The target is a plasmid stabilization protein.

Target sequence: MLKYFLHPAAEKELSRIPLKEQGRIIEKLQELCRFSHPLQHQKVIKLGGKEYEEFRLRVGDYRIKFIFRKPSFIFITHVQHRQVGY

Starting nanobody, numbered sequentially along the chain: QVQLQESGGGLVQAGGSLTLSCAVSGLTSSINALGWFRQAPGKEREFVAAIIKILDFTYYTDSVKGRFTISRDNAKNTVFLQMNSLKPEDTAVYYCAAITNTKGAFLLGREDYNYWGQGTQVTVSS

The predicted pose of the binder on its target:
């Protein structure tokens, strides 16, 4: 099963989002963690990257960027609204 | 179960240095992150520094960046806080804390740290 940690910058971004949407994002992250690999989730896509395997999870209007460290760690780097970018 | 024991606290003059140690025992393979918090008299316990074990990622609160360094020795199951250029405002009880077996975790708040040491006093005199 996957486990996630938030980079402090992503933690701050999440805290600025309305509480209802924060809860929805946490629920989707917990749903993602029921898998053994990020690409098993329908809303996850792989992004480019030379140094790390980088991915993005879509939750409504939000995009959650993360790195995957085998075998089970997800490091959340950004939580951003779609109209801000990525 | 995880047990945490801090040591290395004491009295030091401003500008001085001190190294805190946290001995970690018990089910140490379950630990995902280790951190240091501090509590000054009359204040809430606040985040100082953390290390995520598998990522070797370190993070520091702004007031200690460049002065404090968190590190660990895997062979001895020990985490350290090297404190340089100490100031009177660094005076506090310093706590070692650990995050174990969780689906997700926040580093900056104390709520996800589920094991704590008893604390070690650091006093910085002017």
């Amino acid at each position: 099963m996957l486990k996630y940690f938030l980079h402090p910058a992503a933690e701050k971004e999440l805290s600025r989002i309305p509480l209802k949407e924060q809860g929805r994002i946490i629920e989707k992250l917990q749903e993602l963690c029921r898998f053994s690999h990020p690409l098993q989730h329908q809303k996850v896509i792989k992004l480019g990257g030379k140094e790390y395997e980088e991915f993005r999870l879509r939750v409504g209007d939000y995009r959650i960027k993360f790195i995957f460290r085998k075998p089970s760690f997800i490091f959340i780097t950004h939580v951003q609204h779609r109209q801000v970018g990525y | 179960q995880v047990q945490l024991q801090e040591s290395g606290g004491g009295l030091v003059q401003a500008g001085g240095s001190l190294t805190l140690s946290c001995a970690v025992s018990g089910l140490t393979s379950s630990i995902n992150a280790l951190g240091w918090f501090r509590q000054a008299p009359g204040k809430e316990r606040e985040f100082v520094a953390a290390i995520i074990k598998i990522l070797d990622f370190t993070y520091y609160t702004d007031s200690v960046k460049g002065r404090f360094t968190i590190s660990r020795d895997n062979a001895k199951n020990t985490v350290f806080l090297q404190m340089n250029s100490l100031k009177p405002e660094d005076t506090a009880v310093y706590y070692c804390a650990a995050i174990t077996n969780t689906k997700g975790a926040f580093l900056l708040g104390r709520e996800d740290y589920n094991y704590w040491g008893q604390g070690t006093q650091v006093t910085v005199s002017s």

All structures and effects here are computed rather than measured, and each outcome comes from comparing predicted interfaces.

F106L shrinks a CDR3 side chain that lies against the target's L6, E11, L14 and I26. Think of it as a neutral edit for predicted binding; the starting design remains the template. Leucine keeps L6 and E11 but no longer reaches L14 or I26, which suggests that the deeper contacts are dispensable.

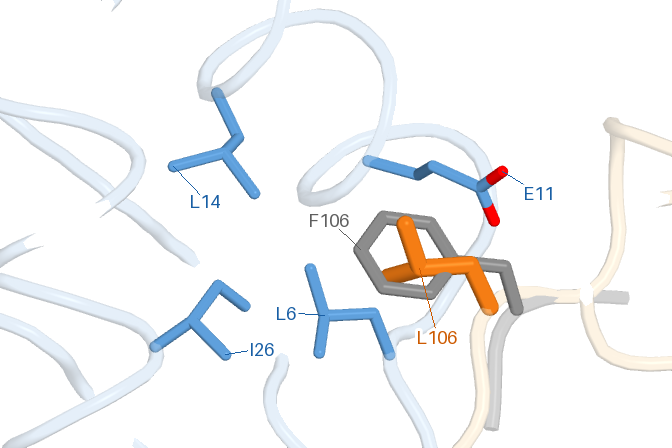
F106L beside target L6, E11, L14 and I26, with the old side chain gray, the new one orange and the target's residues blue. Each close-up shows one of several predicted models, with close polar atoms joined by dashes; some don't hold up in repeat predictions, and the text doesn't count them.

N32E changes a CDR1 residue that rests on target F5. Where this edit is made, the binder's predicted affinity climbs, and the variant becomes the template. Glutamate retains F5 and forms a salt bridge with K3 on the same target strand. Its extra length and negative charge likely explain the gain.

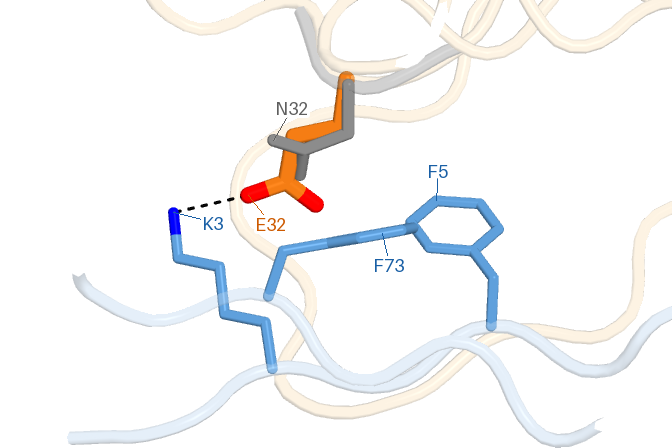
N32E with target K3, F5 and F73.

G104A adds a methyl group in CDR3, where glycine only grazes target Y4. Swapped into the template, it severely impairs predicted binding and is dropped. The model cannot place the binder reliably. The flanking binder residues, K103 and A105, hydrogen-bond to the target's backbone, so this stretch may need glycine's small size or unusual backbone angles.

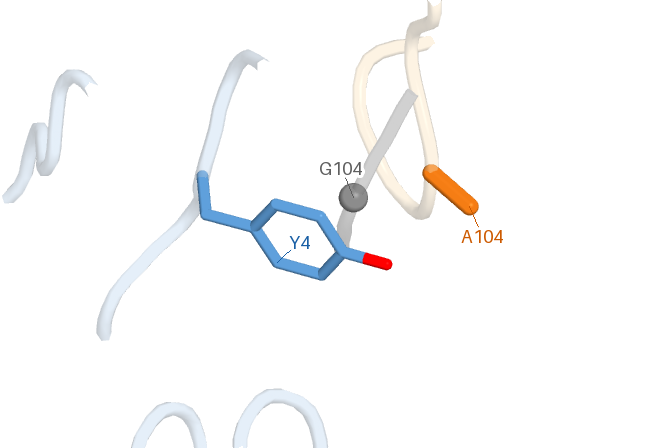
G104A next to target Y4.

G104E+F106Y+L108A alters that glycine, the phenylalanine reaching target L14 and I26, and a CDR3 leucine that contacts target P8 and E11. Predicted binding under these edits is greatly weakened, so the template stands. No dependable binding arrangement emerges. Replacing G104 could be enough to explain this, though the other edits may contribute.

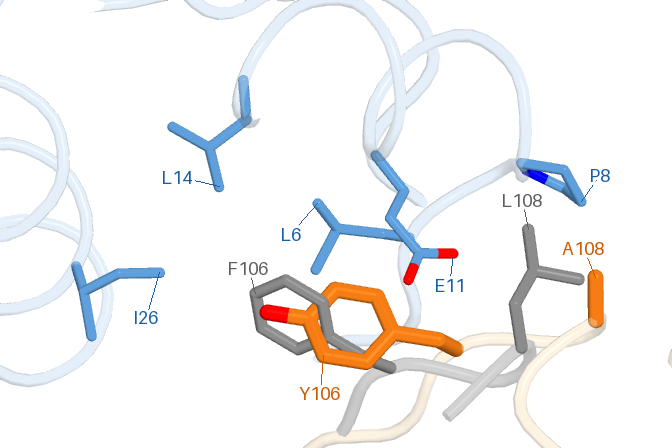
F106Y and L108A among target L6, P8, E11, L14 and I26.

K103M replaces a CDR3 lysine whose backbone hydrogen-bonds to that of target Y4. Think of it as making no real difference to predicted binding; it is not kept. Methionine preserves the bond and adds contacts with target Q30 and C33. The position appears to work through its backbone, with little owed to the side chain.

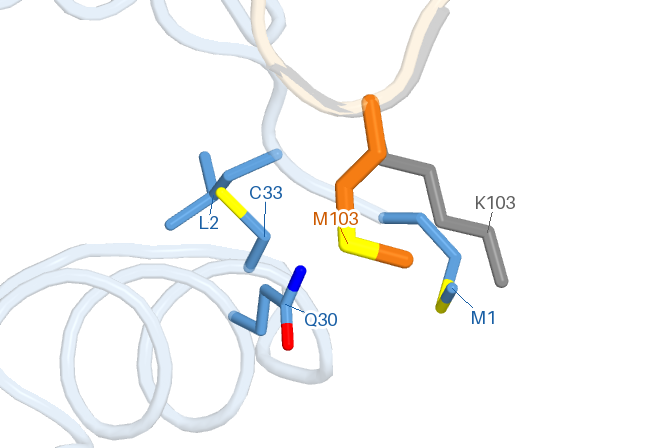
K103M near target M1, L2, Q30 and C33.

L108G removes the side chain lying against P8 and E11 on the target helix, at a position whose backbone also hydrogen-bonds to E11. With this edit, predicted affinity falls steeply, and the template is unchanged. The complex has no trustworthy geometry. Glycine probably both gives up nonpolar contact and loosens the backbone that meets E11.

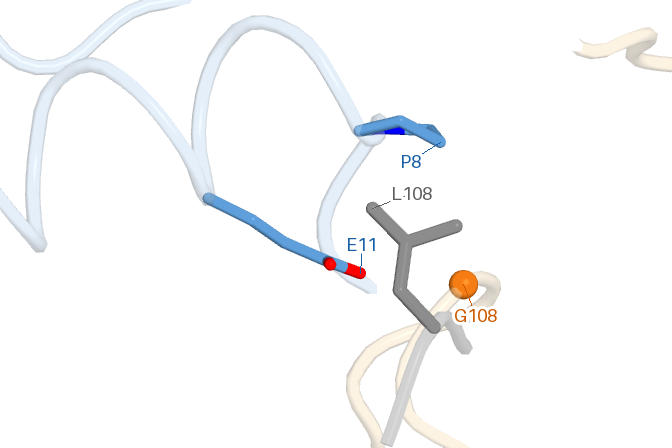
L108G opposite target P8 and E11.

Y59R+L107P changes a CDR2 tyrosine touching target P8 and a CDR3 leucine that contacts target F5 and hydrogen-bonds to E11 through its backbone. Introduced into the template, the pair badly damages predicted binding and is discarded. The binder's placement becomes uncertain. Proline has no amide hydrogen to offer E11, a plausible cause, but the arginine's effect cannot be separated.

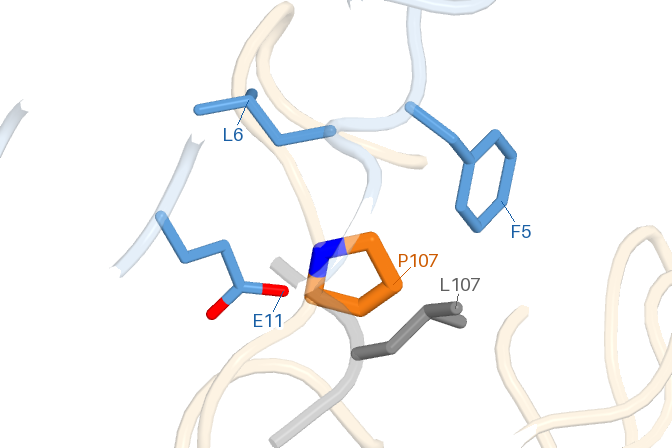
L107P, laid onto the earlier design's pose, with target F5, L6 and E11.

G104E+A105P edits the glycine beside target Y4 and the CDR3 alanine that touches target F5 and pairs its backbone with Y4 and L6. Predicted binding under this combination is far poorer, and the template stays. The model finds no convincing complex. Either edit could be responsible: the glycine is lost again, and proline is ill suited to strand-like hydrogen bonding.

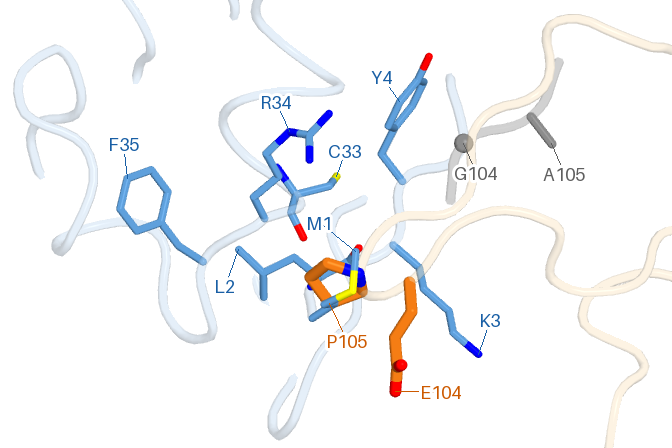
A105P and G104E, overlaid on the earlier design's pose, near target L2, K3, Y4 and C33.

I54L+L55N+Y59M reworks CDR2, where I54 contacts target F73, L55 contacts R69, F73 and F75, and Y59 contacts P8. Think of the set as a major downgrade to predicted binding, and it is not adopted. The new contacts cannot be read with confidence. Polar asparagine seems a poor partner for two phenylalanines, although no variant tests it alone.

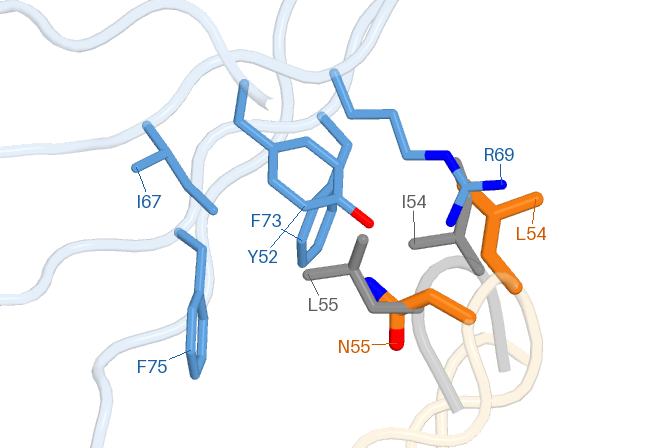
L55N and I54L, overlaid on the earlier design's pose, by target R69, F73 and F75.

I99F+T102W enlarges two CDR3 residues, one resting on target F5 and the other brushing K3. Where both edits are made, predicted affinity drops sharply, so neither is retained. The model again settles on no reliable arrangement. The rings may crowd the space around F5, which several binder residues already share.

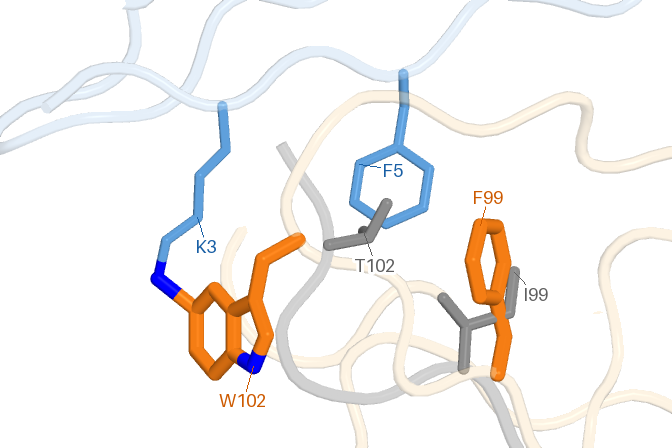
T102W and I99F with target K3 and F5.

L55I+A105G+G109R changes the leucine on target R69, F73 and F75, the alanine paired with target Y4 and L6, and a CDR3 glycine with no lasting contact. Swapped in together, the edits boost predicted binding and give the new template. I55 keeps the same partners, G105 keeps its backbone bonds but loses F5, and R109 lightly touches target E11 and Q22. Binder L107 gains target P8, while binder K103 loses its bond to Y4. CDR3 may sit better against the helix, perhaps helped by a positive charge near E11, but no edit can be credited individually.

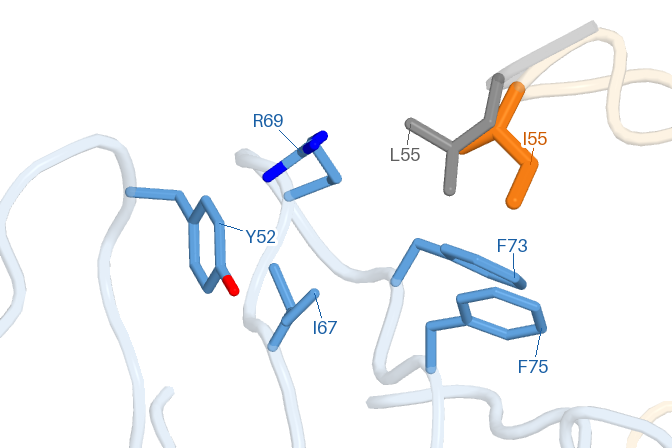
L55I against target R69, F73 and F75.

L108V shortens the leucine on target P8 and E11. Predicted binding under this edit is impaired, and leucine stays. Valine keeps both contacts and the backbone bond to E11, yet binder L107 loses P8 and binder Y59 loses a hydrogen bond that the template makes to target K12. Together with L108G, this suggests that leucine's full reach helps seat the binder on the helix.

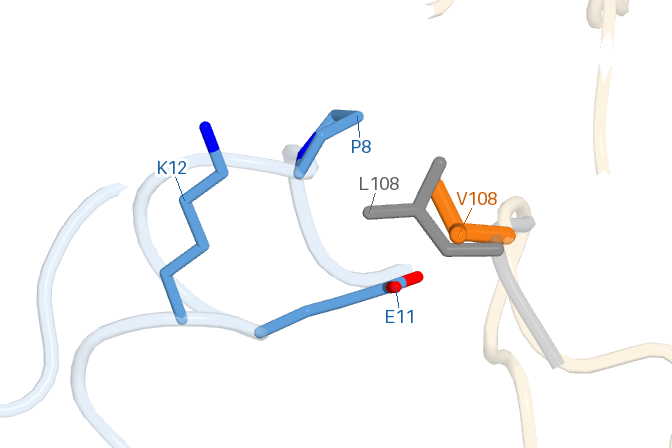
L108V with target P8, E11 and K12.

K103D reverses the charge of a residue that now only skims target Y4 and Q30. Think of it as neutral for predicted binding, leaving the template as it is. Aspartate makes faint contact with target K3, Y4 and C33, and binder I52 loses touch with target F73. As with methionine, side-chain identity seems to matter little here.

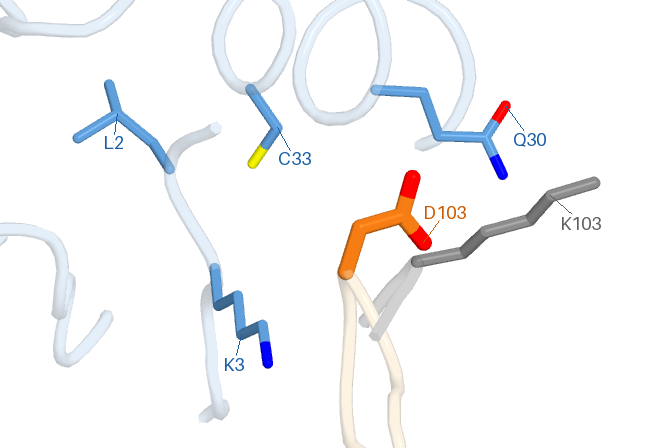
K103D near target L2, K3, Q30 and C33.

T102P+K103S+G105A changes two CDR3 residues in light contact with the target, T102 at K3 and K103 at Y4 and Q30, and restores alanine where the backbone pairs with Y4 and L6. With these edits, predicted affinity slips, and the variant is set aside. P102 and A105 both touch target F5, and binder I54 gains target R69, but the Y59 bond to target K12 and the L107 contact with target P8 disappear. The binder may shift toward the strands at the helix's expense, though which edit is responsible is unresolved.

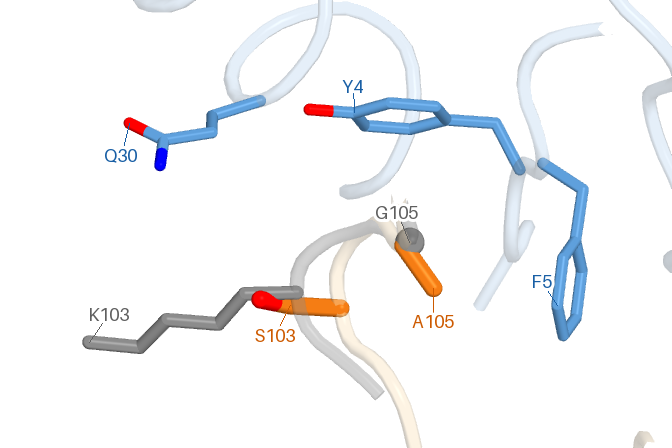
G105A and K103S with target Y4, F5 and Q30.

F57W enlarges a CDR2 ring that sits against target H7, P8 and F75. Placed in the template, it greatly weakens predicted binding and is not carried forward. Tryptophan touches the same residues, but binder Y59 again loses target K12 and binder L107 loses P8. The bulkier ring may nudge the binder off the helix, although these contacts do not fully explain so large a drop.

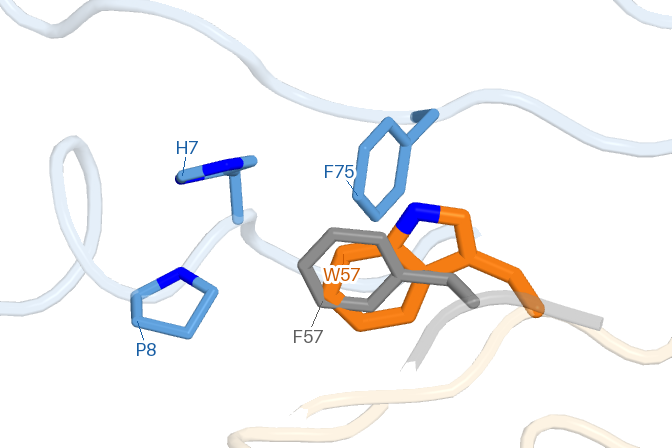
F57W against target H7, P8 and F75.

I31V+D112S edits a CDR1 and a CDR3 residue, neither in consistent contact with the target. Predicted binding under the pair is improved, and the variant becomes the template. Neither new residue makes steady contact either, so the interface does not explain the gain. An indirect effect on loop shape or charge is possible.

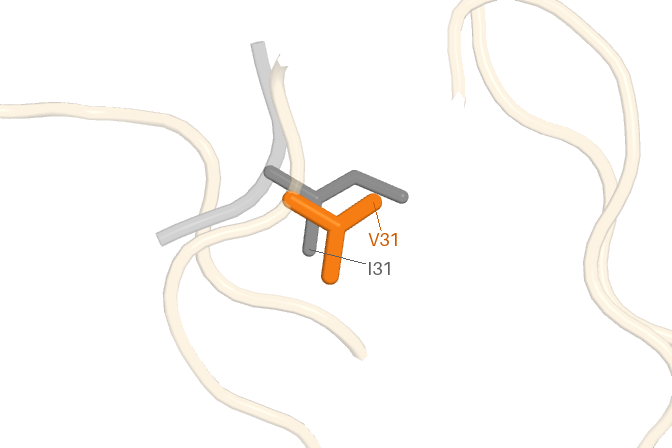
I31V, with no target residue close enough to be drawn.

The best design carries I31V+N32E+L55I+A105G+G109R+D112S. It has a confidently modelled interface and is predicted to bind far better than the starting nanobody.

Final sequence: QVQLQESGGGLVQAGGSLTLSCAVSGLTSSVEALGWFRQAPGKEREFVAAIIKIIDFTYYTDSVKGRFTISRDNAKNTVFLQMNSLKPEDTAVYYCAAITNTKGGFLLRRESYNYWGQGTQVTVSS

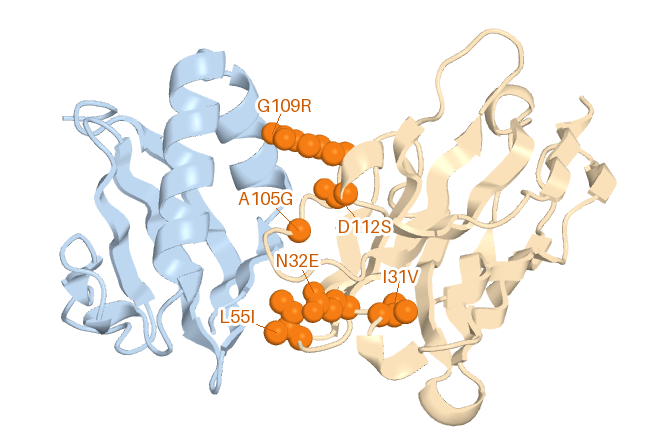
The whole final complex, with the target pale blue, the binder pale orange and the side chains that differ from the start as orange spheres.

On this target, the predictions favor a binder whose CDR3 backbone pairs with the target strand at Y4 and L6 and hydrogen-bonds to E11 on the helix. That points to glycine at binder position 104, a small residue at 105, and leucines at 107 and 108 to cover target F5, P8 and E11. Position 106 accepts phenylalanine or leucine, and 103 tolerates positive, negative or nonpolar side chains.

Around that core, the predictions favor glutamate at binder position 32 to meet target K3, and phenylalanine rather than tryptophan at 57. The best design also covers target F5, F73 and F75 with aliphatic residues at 52, 54, 55 and 99, and keeps Y59 against target P8 and K12. Its I55, G105 and R109 are supported only as a group, as are V31 and S112.

The clearest things to avoid are a side chain at binder position 104, a shorter one at 108 and extra bulk at 57. Prolines at 102, 105 or 107, large rings at 99 and 102, and a polar residue at 55 are also suspect, though each is seen only alongside other edits.